# Two Helices on a Flavodoxin-Domain Protein: Reading an Interface One Mutation at a Time

## The starting design and how it sits

Our target is a flavodoxin domain-containing protein from Hyphomicrobium; flavodoxin domains typically bind a flavin cofactor. Everything here, structures and outcomes alike, is computed, not measured.

Target sequence: MNILLLYSSTEGQTKKVADRVASIVRAAGHEILVHHMSSDQAPPPIGSFDAVICAASVHQGYHQESATDFVSAQAAELGRKPTAFISVSLSAAMDDGREEAQHYVDRFVEATHWSPTMTLLLGGAVRLSGYDYFERQVMKHIIMQRGVAHDLNVDYECTDWTALETFVRDFLDAAPTEGKRQSEGLSRPHLSP

The binder is a small protein of 63 residues, two helices joined by a loop.

Starting binder sequence: MTRRERLEIEKKQLNQLILLLAQAYLDVKNKTGSRQAPETLAAKQRVLDAMARHREVVAMIAQ

Structure prediction before any mutation:
Amino acid sequence: MNILLLYSSTEGQTKKVADRVASIVRAAGHEILVHHMSSDQAPPPIGSFDAVICAASVHQGYHQESATDFVSAQAAELGRKPTAFISVSLSAAMDDGREEAQHYVDRFVEATHWSPTMTLLLGGAVRLSGYDYFERQVMKHIIMQRGVAHDLNVDYECTDWTALETFVRDFLDAAPTEGKRQSEGLSRPHLSP
Amino acid sequence: MTRRERLEIEKKQLNQLILLLAQAYLDVKNKTGSRQAPETLAAKQRVLDAMARHREVVAMIAQ
């Protein structure tokens, strides 16, 4: 398949997620084009791809505006493709933050009018560089609620890379391998999920 | 609902609140560019108050 990967990031963790997704897709024998949603380059035409993966980070309770604007403008075309959404948030990394992380996704769906085929709630990273003592104590409190000790002098990696890999492989397997993209003379029922 | 169960619920709610208040503090700090701006100090105090309440609830549960 030809896969389009769209990403938007404030602090670089979603870029790492995008790079990992691209690696997984290529290892599975598919082609992938990576596009940053806030790039000043023209977006690639959605219609030329078999499936789309979108990754966006949550900041201050909302996905990045560039992701909202891009997806809103493309919602009709995205709705015609198998699509995956990877929502990157701190709340997704918390034991009791799944409901809040889902609320961010629900808000994004409502704002963009795009309903992805599959959604992953994925933890981001806590950037501790430049934090003072107070800020480190707050982050220590938040991290310890996950039950995991962490050296607060090192950025805290919250991303479940195994969950990401499983999700991407499941998406590639579930996306219609209508890899025979050629129109055939016979009408067939298209299997929807 | 038992006293213990109510305190456990409050503790969980405080953890969610601390997360939201911490995000708001970082937002205000970035917007003002200063840890010392009045708005940043007010946001910091809200985090401190919630964390103090969390410690109090934890102590009540341990009784």
């Amino acid at each position: 398949m030809n896969i389009l990967l769209l990403y938007s990031s404030t602090e670089g963790q979603t870029k790492k997620v995008a790079d990992r997704v691209a690696s997984i897709v290529r290892a599975a024998g598919h082609e992938i084009l990576v596009h940053h949603m806030s790039s000043d380059q023209a977006p690639p035409p959605i219609g030329s791809f078999d499936a789309v993966i979108c990754a966006a980070s949550v900041h201050q309770g909302y996905h990045q505006e560039s992701a909202t604007d891009f997806v809103s403008a493309q919602a009709a075309e995205l709705g015609r493709k198998p699509t995956a959404f990877i929502s990157v948030s701190l709340s997704a990394a918390m034991d009791d933050g799944r409901e809040e992380a889902q609320h961010y996704v629900d808000r994004f769906v409502e704002a963009t009018h795009w309903s992805p085929t599959m959604t992953l709630l994925l933890g981001g990273a806590v950037r501790l560089s430049g934090y003072d003592y107070f800020e480190r104590q707050v982050m220590k409190h938040i991290i310890m609620q996950r039950g995991v000790a962490h050296d607060l002098n090192v950025d805290y990696e919250c991303t479940d890379w195994t969950a990401l890999e499983t999700f991407v492989r499941d998406f590639l397997d579930a996306a219609p391998t209508e890899g025979k993209r050629q129109s055939e003379g016979l009408s067939r029922p298209h299997l929807s999920p | 609902m038992t006293r213990r169960e109510r305190l456990e619920i409050e503790k969980k709610q405080l953890n969610q609140l601390i997360l939201l208040l911490a995000q708001a503090y970082l937002d205000v700090k970035n917007k003002t560019g200063s840890r010392q701006a009045p708005e940043t100090l007010a946001a910091k105090q809200r985090v401190l108050d919630a964390m103090a309440r969390h410690r109090e609830v934890v102590a009540m549960i341990a009784q």

Helix 1 does much of the touching. Near its beginning, the binder's Asn15 hydrogen-bonds to the target's His141 and Gln145, and Gln16 bonds to the backbone of Asp96. Leu19 rests on Leu90, Ser91 and Ile142. Further along, Tyr25 lies on Phe134 and Glu135, Asp27 bonds to Gln60, and Lys29 forms a salt bridge with Glu135. In the loop, Arg35 pairs with the acidic Asp132 and Glu135. Helix 2 adds Lys44, Val47 and Leu48 against Phe134, Met51 against Val138 and His141, and His54 against His141.

So the target offers a greasy strip, acidic spots beside it, and polar residues around the edge. Each variant below is compared with the running best, which at first is this starting design.

## L20F

The first mutation is on helix 1. The binder's Leu20 makes only light contact with the target's Glu100 and Tyr104, and phenylalanine offers a larger, aromatic side chain.

The calculation sees no real difference, and the starting design remains the running best. Phe20 now rests on the target's Gln60. The likely reading is that a larger side chain finds a different neighbor here without improving the predicted binding.

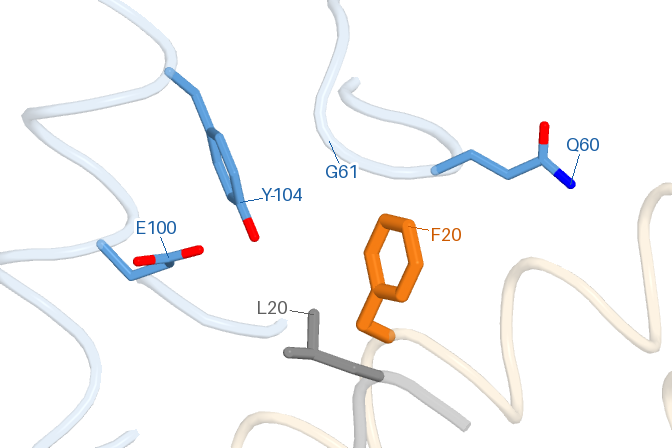
Close-up of L20F, with the old side chain in gray, the new one in orange and the target's Gln60, Gly61, Glu100 and Tyr104 in blue. These views use one predicted model apiece and draw its polar contacts as dashes; only those that persist from model to model count as bonds in the text.

## L19V

Next door, the binder's Leu19 sits against the target's Leu90, Ser91 and Ile142. Valine is also greasy, but smaller.

Again the prediction is a tie, and the running best is unchanged. Val19 keeps Leu90 and Ile142 and touches Met94 in place of Ser91. Presumably the site tolerates this small trim because the side chain stays hydrophobic among hydrophobic neighbors.

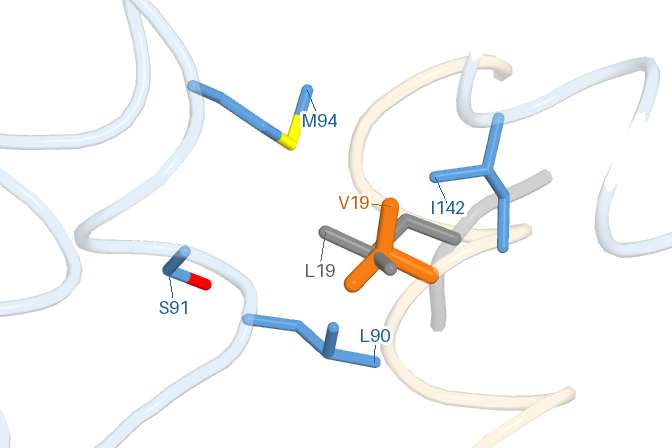
Close-up of L19V with the target's Leu90, Ser91, Met94 and Ile142.

## Y25T

Farther along helix 1, the binder's Tyr25 lies against the target's Phe134 and Glu135 and hydrogen-bonds to Glu135. Threonine keeps a hydroxyl group but gives up the aromatic ring.

This variant is disfavored by the calculation, so the starting design stays in front. The model gives no reliable placement for the complex, which leaves no new contacts to read. A fair inference is that threonine is too small to replace tyrosine's surface against Phe134.

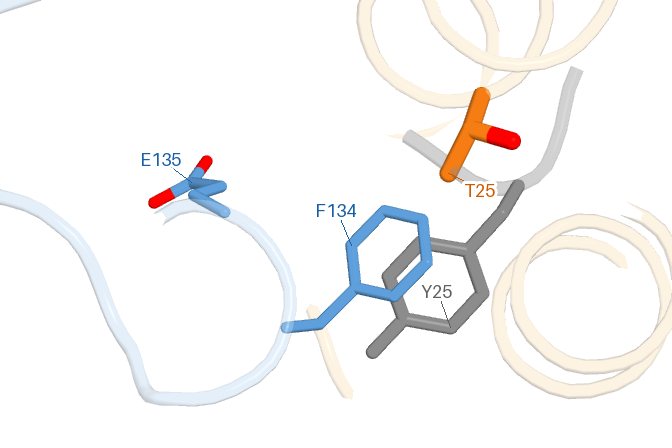
Close-up of Y25T with the target's Phe134 and Glu135.

## H54Q

Now to helix 2, where the binder's His54 rests on the target's His141. Glutamine is flexible, polar and uncharged.

H54Q is favored by the calculation and becomes the running best. Gln54 hydrogen-bonds to His141 and also touches Gln145. Elsewhere Asn15 gives up its hydrogen bonds to those same two residues and moves against Arg146, while Ile18 gains Ile142, which Leu19 loses, and Leu26 gains Glu135. The gain probably owes something to glutamine's polar match with His141, though the surrounding contacts shift too.

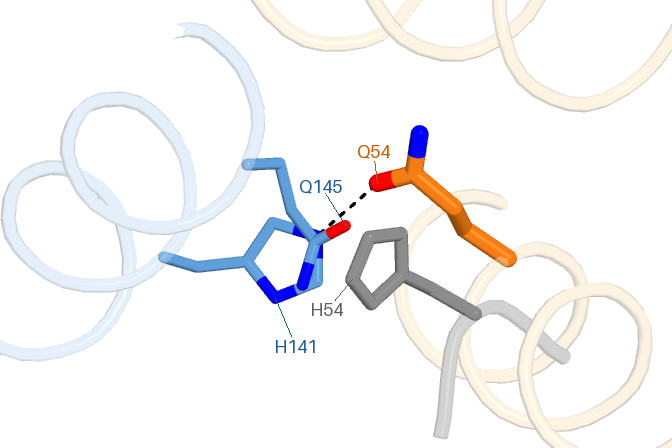
Close-up of H54Q with the target's His141 and Gln145.

## Y25L

Back to Tyr25, still on Phe134 and bonded to Glu135 of the target. Leucine removes the hydroxyl group and the ring but keeps a sizeable greasy side chain.

The variant comes out level with the running best, which keeps its place. Leu25 still covers Phe134 but no longer reaches Glu135. Set beside the predicted loss with threonine, this suggests that hydrophobic bulk matters more here than the hydrogen bond.

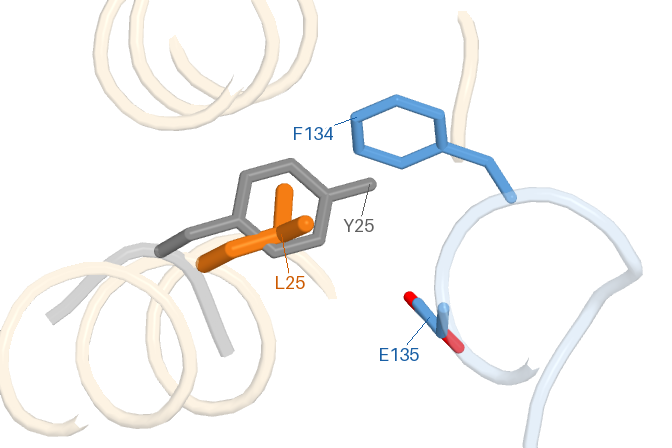
Close-up of Y25L with the target's Phe134 and Glu135.

## N15H/M51I

This variant carries two mutations. On helix 1, the binder's Asn15 now hydrogen-bonds to the target's Asp96 and lies on Arg146; it becomes histidine. On helix 2, Met51 sits against Val138 and His141; it becomes isoleucine.

The calculation strongly disfavors the pair, and the H54Q design stands. No dependable model of the bound variant emerges. Histidine changes both size and shape at position 15, and isoleucine swaps a flexible chain for a branched one at 51, but nothing here tells us which mutation does the damage.

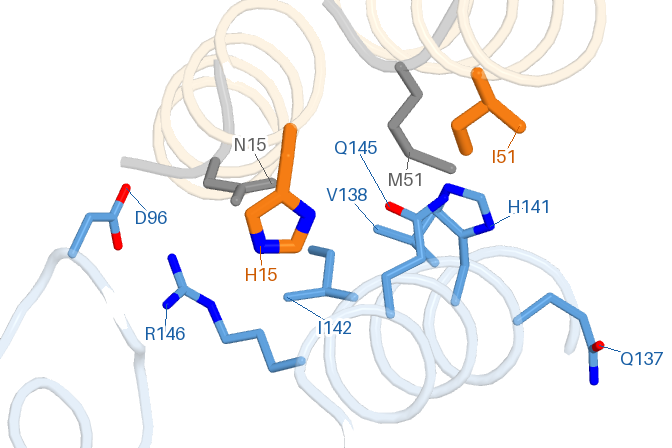
Close-up of N15H/M51I with the target's Asp96, Gln137, Val138, His141, Ile142, Gln145 and Arg146.

## M51H

Here Met51 changes alone. It is the same methionine, touching the target's Val138 and His141, and the replacement is histidine, which is polar and aromatic.

The result is a large predicted loss, and the running best does not move. Once more the binding pose cannot be trusted, so the contacts offer no explanation. Histidine's polarity is a plausible problem beside the greasy Val138.

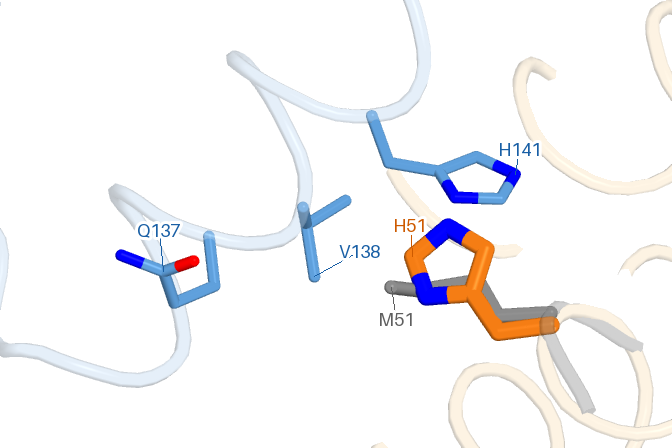
Close-up of M51H, laid onto the earlier design's pose, with the target's Gln137, Val138 and His141.

## D27N

The binder's Asp27, on helix 1, hydrogen-bonds to the target's Gln60. Asparagine is almost the same size and still polar, but it has no charge.

That small change is disfavored by the calculation, and the running best keeps aspartate. The modelled complex is too uncertain to show what Asn27 would touch. Since size barely changes, the lost negative charge is the natural suspect.

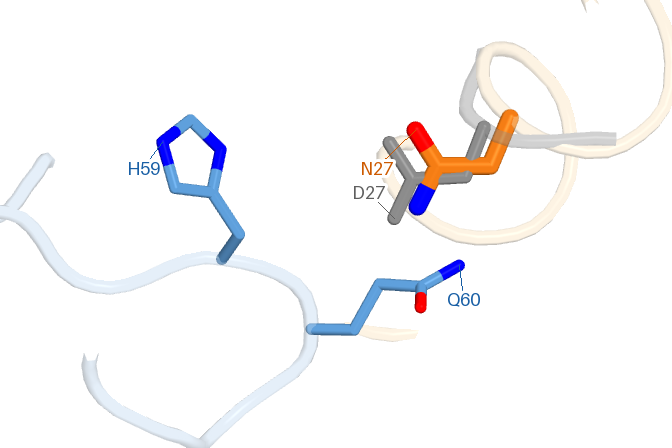
Close-up of D27N with the target's His59 and Gln60.

## Q23E/Q54F

Two positions change together again. On helix 1, the binder's Gln23 bonds to the backbone of the target's Gln60 and becomes glutamate. On helix 2, Gln54, with its hydrogen bond to His141 and its contact with Gln145, becomes phenylalanine.

The prediction is a draw, so neither mutation is carried forward. Glu23 keeps the backbone bond and also rests on Gln60. Phe54 loses the hydrogen bond but covers both His141 and Gln145, while Asn15 regains a bond to His141 and Leu19 regains Ile142. Broad aromatic contact may make up for the lost polar one, though an effect from Q23E could be hidden in the total.

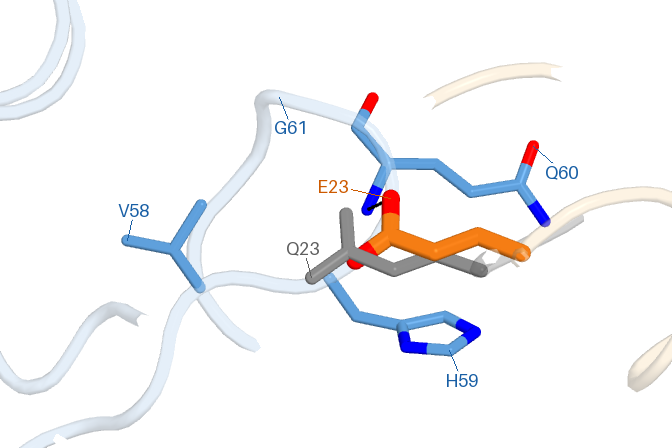
Close-up of Q23E with the target's Val58, His59, Gln60 and Gly61.

## Q16E

In the running best, the binder's Gln16 hydrogen-bonds to the target's Glu100 and lies against it. Glutamate would put a negative charge next to another negative charge.

The variant is favored by the calculation and becomes the running best, now with Glu16 and Gln54. Glu16 does sit near Glu100, an unfavorable pairing of like charges, but it also hydrogen-bonds to Tyr104. That new bond may outweigh the repulsion. Nearby, Gln23 picks up contact with His59.

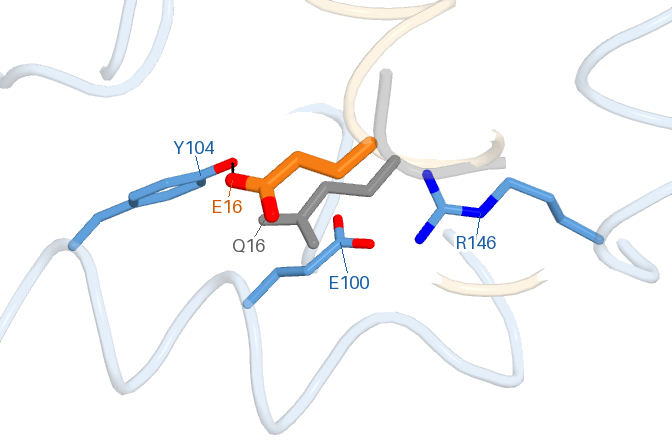
Close-up of Q16E with the target's Glu100, Tyr104 and Arg146.

## A24L/R55Q

These two positions sit at the fringe. The binder's Ala24, on helix 1, lightly meets the target's Gln60 and becomes leucine; Arg55, on helix 2, grazes His141 and becomes glutamine.

The pair brings a large predicted loss, and the running best stays put. With no trustworthy pose, the new contacts are unknown. Leucine may be too bulky where alanine fits, and glutamine discards a positive charge, but the two effects cannot be separated.

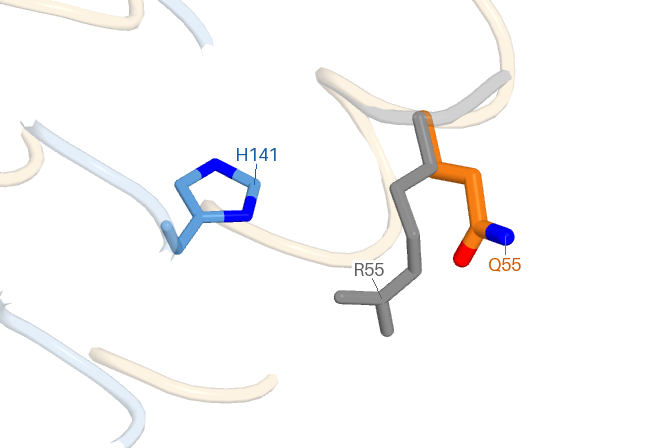
Close-up of R55Q, laid onto the earlier design's pose, with the target's His141.

## K29R

The binder's Lys29, near the end of helix 1, forms a salt bridge with the target's Glu135. Arginine carries the same positive charge on a larger, differently shaped end group.

K29R is strongly disfavored by the calculation, and lysine remains in the running best. The variant's bound model is unreliable, and the earlier contacts do not explain so large a drop. At most, we can infer that positive charge alone is not enough here and that size or shape may count.

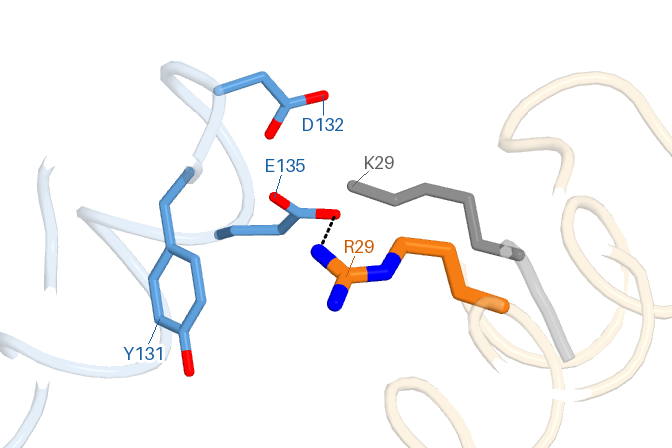
Close-up of K29R with the target's Tyr131, Asp132 and Glu135.

## D27S/K29H

Both polar positions now change at once. The binder's Asp27 hydrogen-bonds to the target's His59 and Gln60, and becomes serine. Lys29, paired with Glu135, becomes histidine.

The outcome is a steep predicted loss, leaving the running best as it is. Here too the calculation offers no pose worth interpreting. Serine lacks aspartate's charge and histidine is a weaker positive partner than lysine, which fits the earlier results at both positions, but this variant cannot divide the blame.

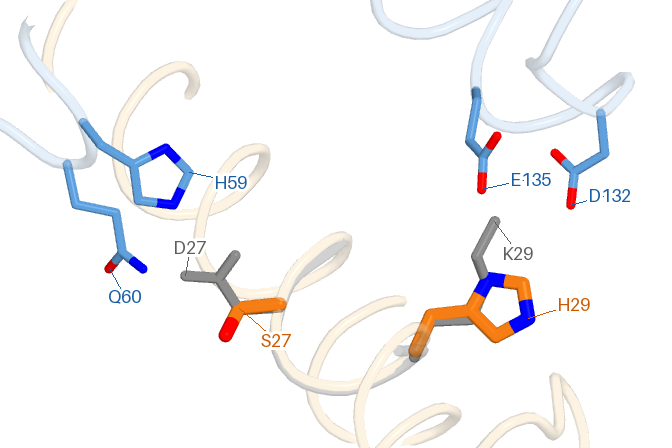
Close-up of D27S/K29H, laid onto the earlier design's pose, with the target's His59, Gln60, Asp132 and Glu135.

## L19A/Q54M

On helix 1, the binder's Leu19 rests on the target's Leu90 and is cut back to alanine. On helix 2, Gln54, still bonded to His141 and touching Gln145, becomes methionine.

The calculation puts this variant far behind, and the running best holds. Its placement on the target is not dependable. Alanine removes more greasy surface than valine did, and methionine cannot replace glutamine's hydrogen bond; either could contribute.

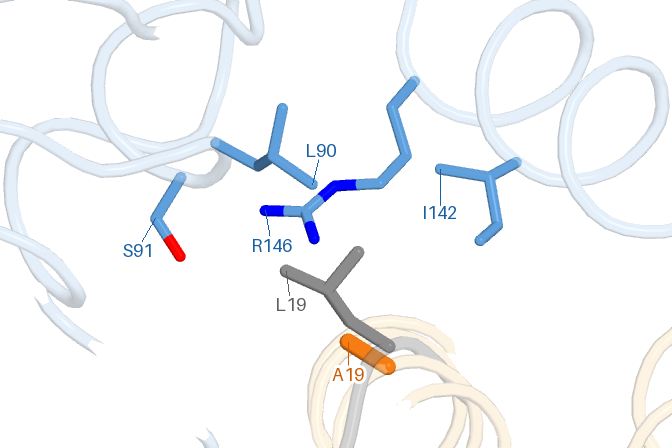
Close-up of L19A, laid onto the earlier design's pose, with the target's Leu90, Ser91, Ile142 and Arg146.

## Q54I

Gln54 now changes by itself, again from its hydrogen bond to the target's His141 and its contact with Gln145. Isoleucine is greasy and branched.

A large predicted loss follows, and glutamine stays in the running best. Ile54 touches His141 only. Asn15 returns to His141 and Gln145 but gives up Asp96 and Arg146. The missing hydrogen bond cannot be the whole story, because phenylalanine also lacks it and drew level in its pair; isoleucine's smaller reach, which misses Gln145, may add to the cost.

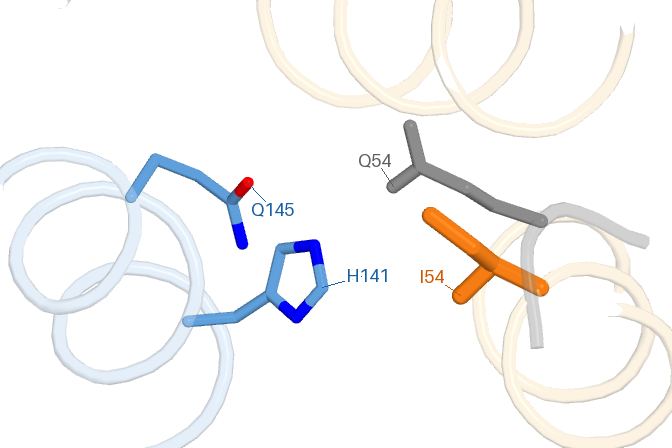
Close-up of Q54I with the target's His141 and Gln145.

## E16R

The binder's Glu16 sits close to the target's Glu100 and hydrogen-bonds to Tyr104. Arginine reverses the charge, which on paper should suit Glu100.

Even so, the variant is disfavored by the calculation, and Glu16 is retained. Arg16 still lies on Glu100 but loses the bond to Tyr104, and Gln23 drops its contacts with His59 and Gln60. The Tyr104 bond appears to be worth more than the better charge match.

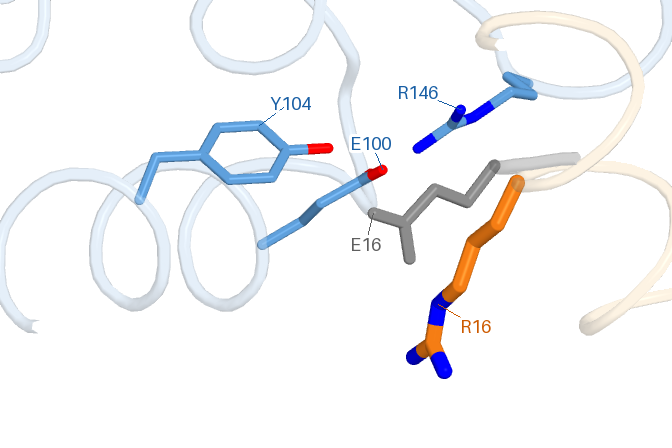
Close-up of E16R with the target's Glu100, Tyr104 and Arg146.

## A22F/L48E

On helix 1, the binder's Ala22 just brushes the target's Val138 and becomes phenylalanine. On helix 2, Leu48 rests on Phe134 and becomes glutamate.

Together they bring a predicted gain, and both enter the running best. Phe22 reaches Tyr131, Glu135, Val138 and Met139, while Glu48 remains against Phe134; Arg35 loses some contact with Asp132. The large aromatic side chain plausibly helps by filling space that alanine leaves open, but without either mutation alone, the credit stays shared.

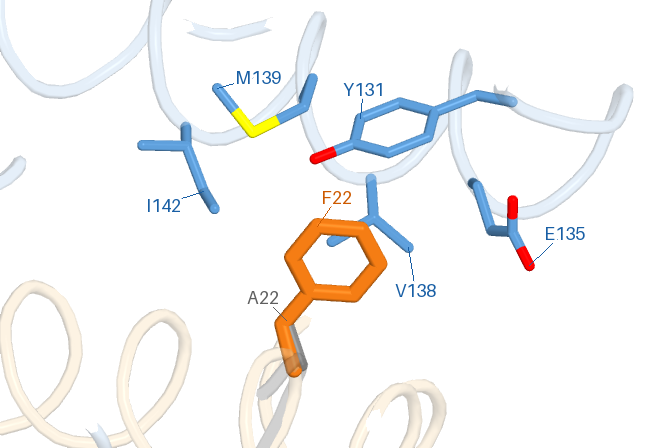
Close-up of A22F with the target's Tyr131, Glu135, Val138, Met139 and Ile142.

## L20I

We return to Leu20, which in the running best rests on the target's Gln60. Isoleucine has the same number of atoms, with the branch moved closer to the backbone.

L20I is favored by the calculation and becomes the running best. Yet Ile20 touches the same Gln60, and Gln23 even loses its contact there. The contacts do not explain this gain; a subtle difference in shape is possible, but unproven.

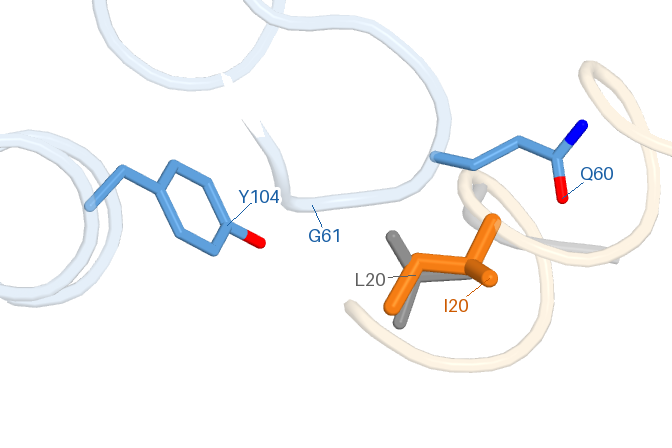
Close-up of L20I with the target's Gln60, Gly61 and Tyr104.

## The final design

The best design overall combines Q16E, L20I, A22F, L48E and H54Q. The calculation places it far ahead of the starting design.

Final binder sequence: MTRRERLEIEKKQLNELILILFQAYLDVKNKTGSRQAPETLAAKQRVEDAMARQREVVAMIAQ

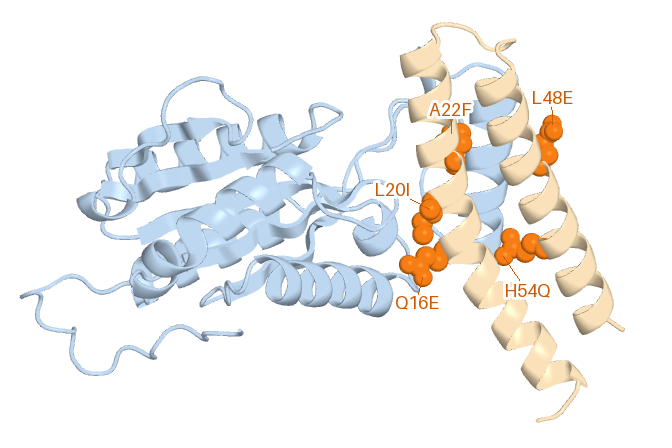
The whole final complex, with the target in pale blue, the binder in pale orange, and the side chains that differ from the start as orange spheres.

## What this target wants from a binder

The predictions favor a greasy center with specific polar contacts around it. Against the target's Phe134, position 25 wants bulk: tyrosine and leucine rank alike, while threonine falls behind. Position 51 favors methionine over histidine, and isoleucine fares badly in a pair. Position 19 accepts leucine or valine; alanine is doubtful, having been tried only alongside Q54M. Phenylalanine at 22 looks promising near Val138 and Met139, but its gain is shared with glutamate at 48.

At the polar edge, position 16 favors glutamate, apparently for Tyr104, over both glutamine and arginine. Position 27 favors aspartate, and even asparagine costs something. Position 29 favors lysine beside Glu135, and arginine is no safe substitute. Position 54 favors glutamine over histidine and especially isoleucine, while phenylalanine remains an open possibility. At position 20, isoleucine ranks above leucine for reasons the contacts do not show.

What to avoid, then, is shrinking the side chain at 25, putting histidine at 51, or assuming that matching charge is sufficient. Positions 15, 24 and 55 deserve caution, since each changed only within a losing pair. Whether the final design truly binds remains a question for experiment.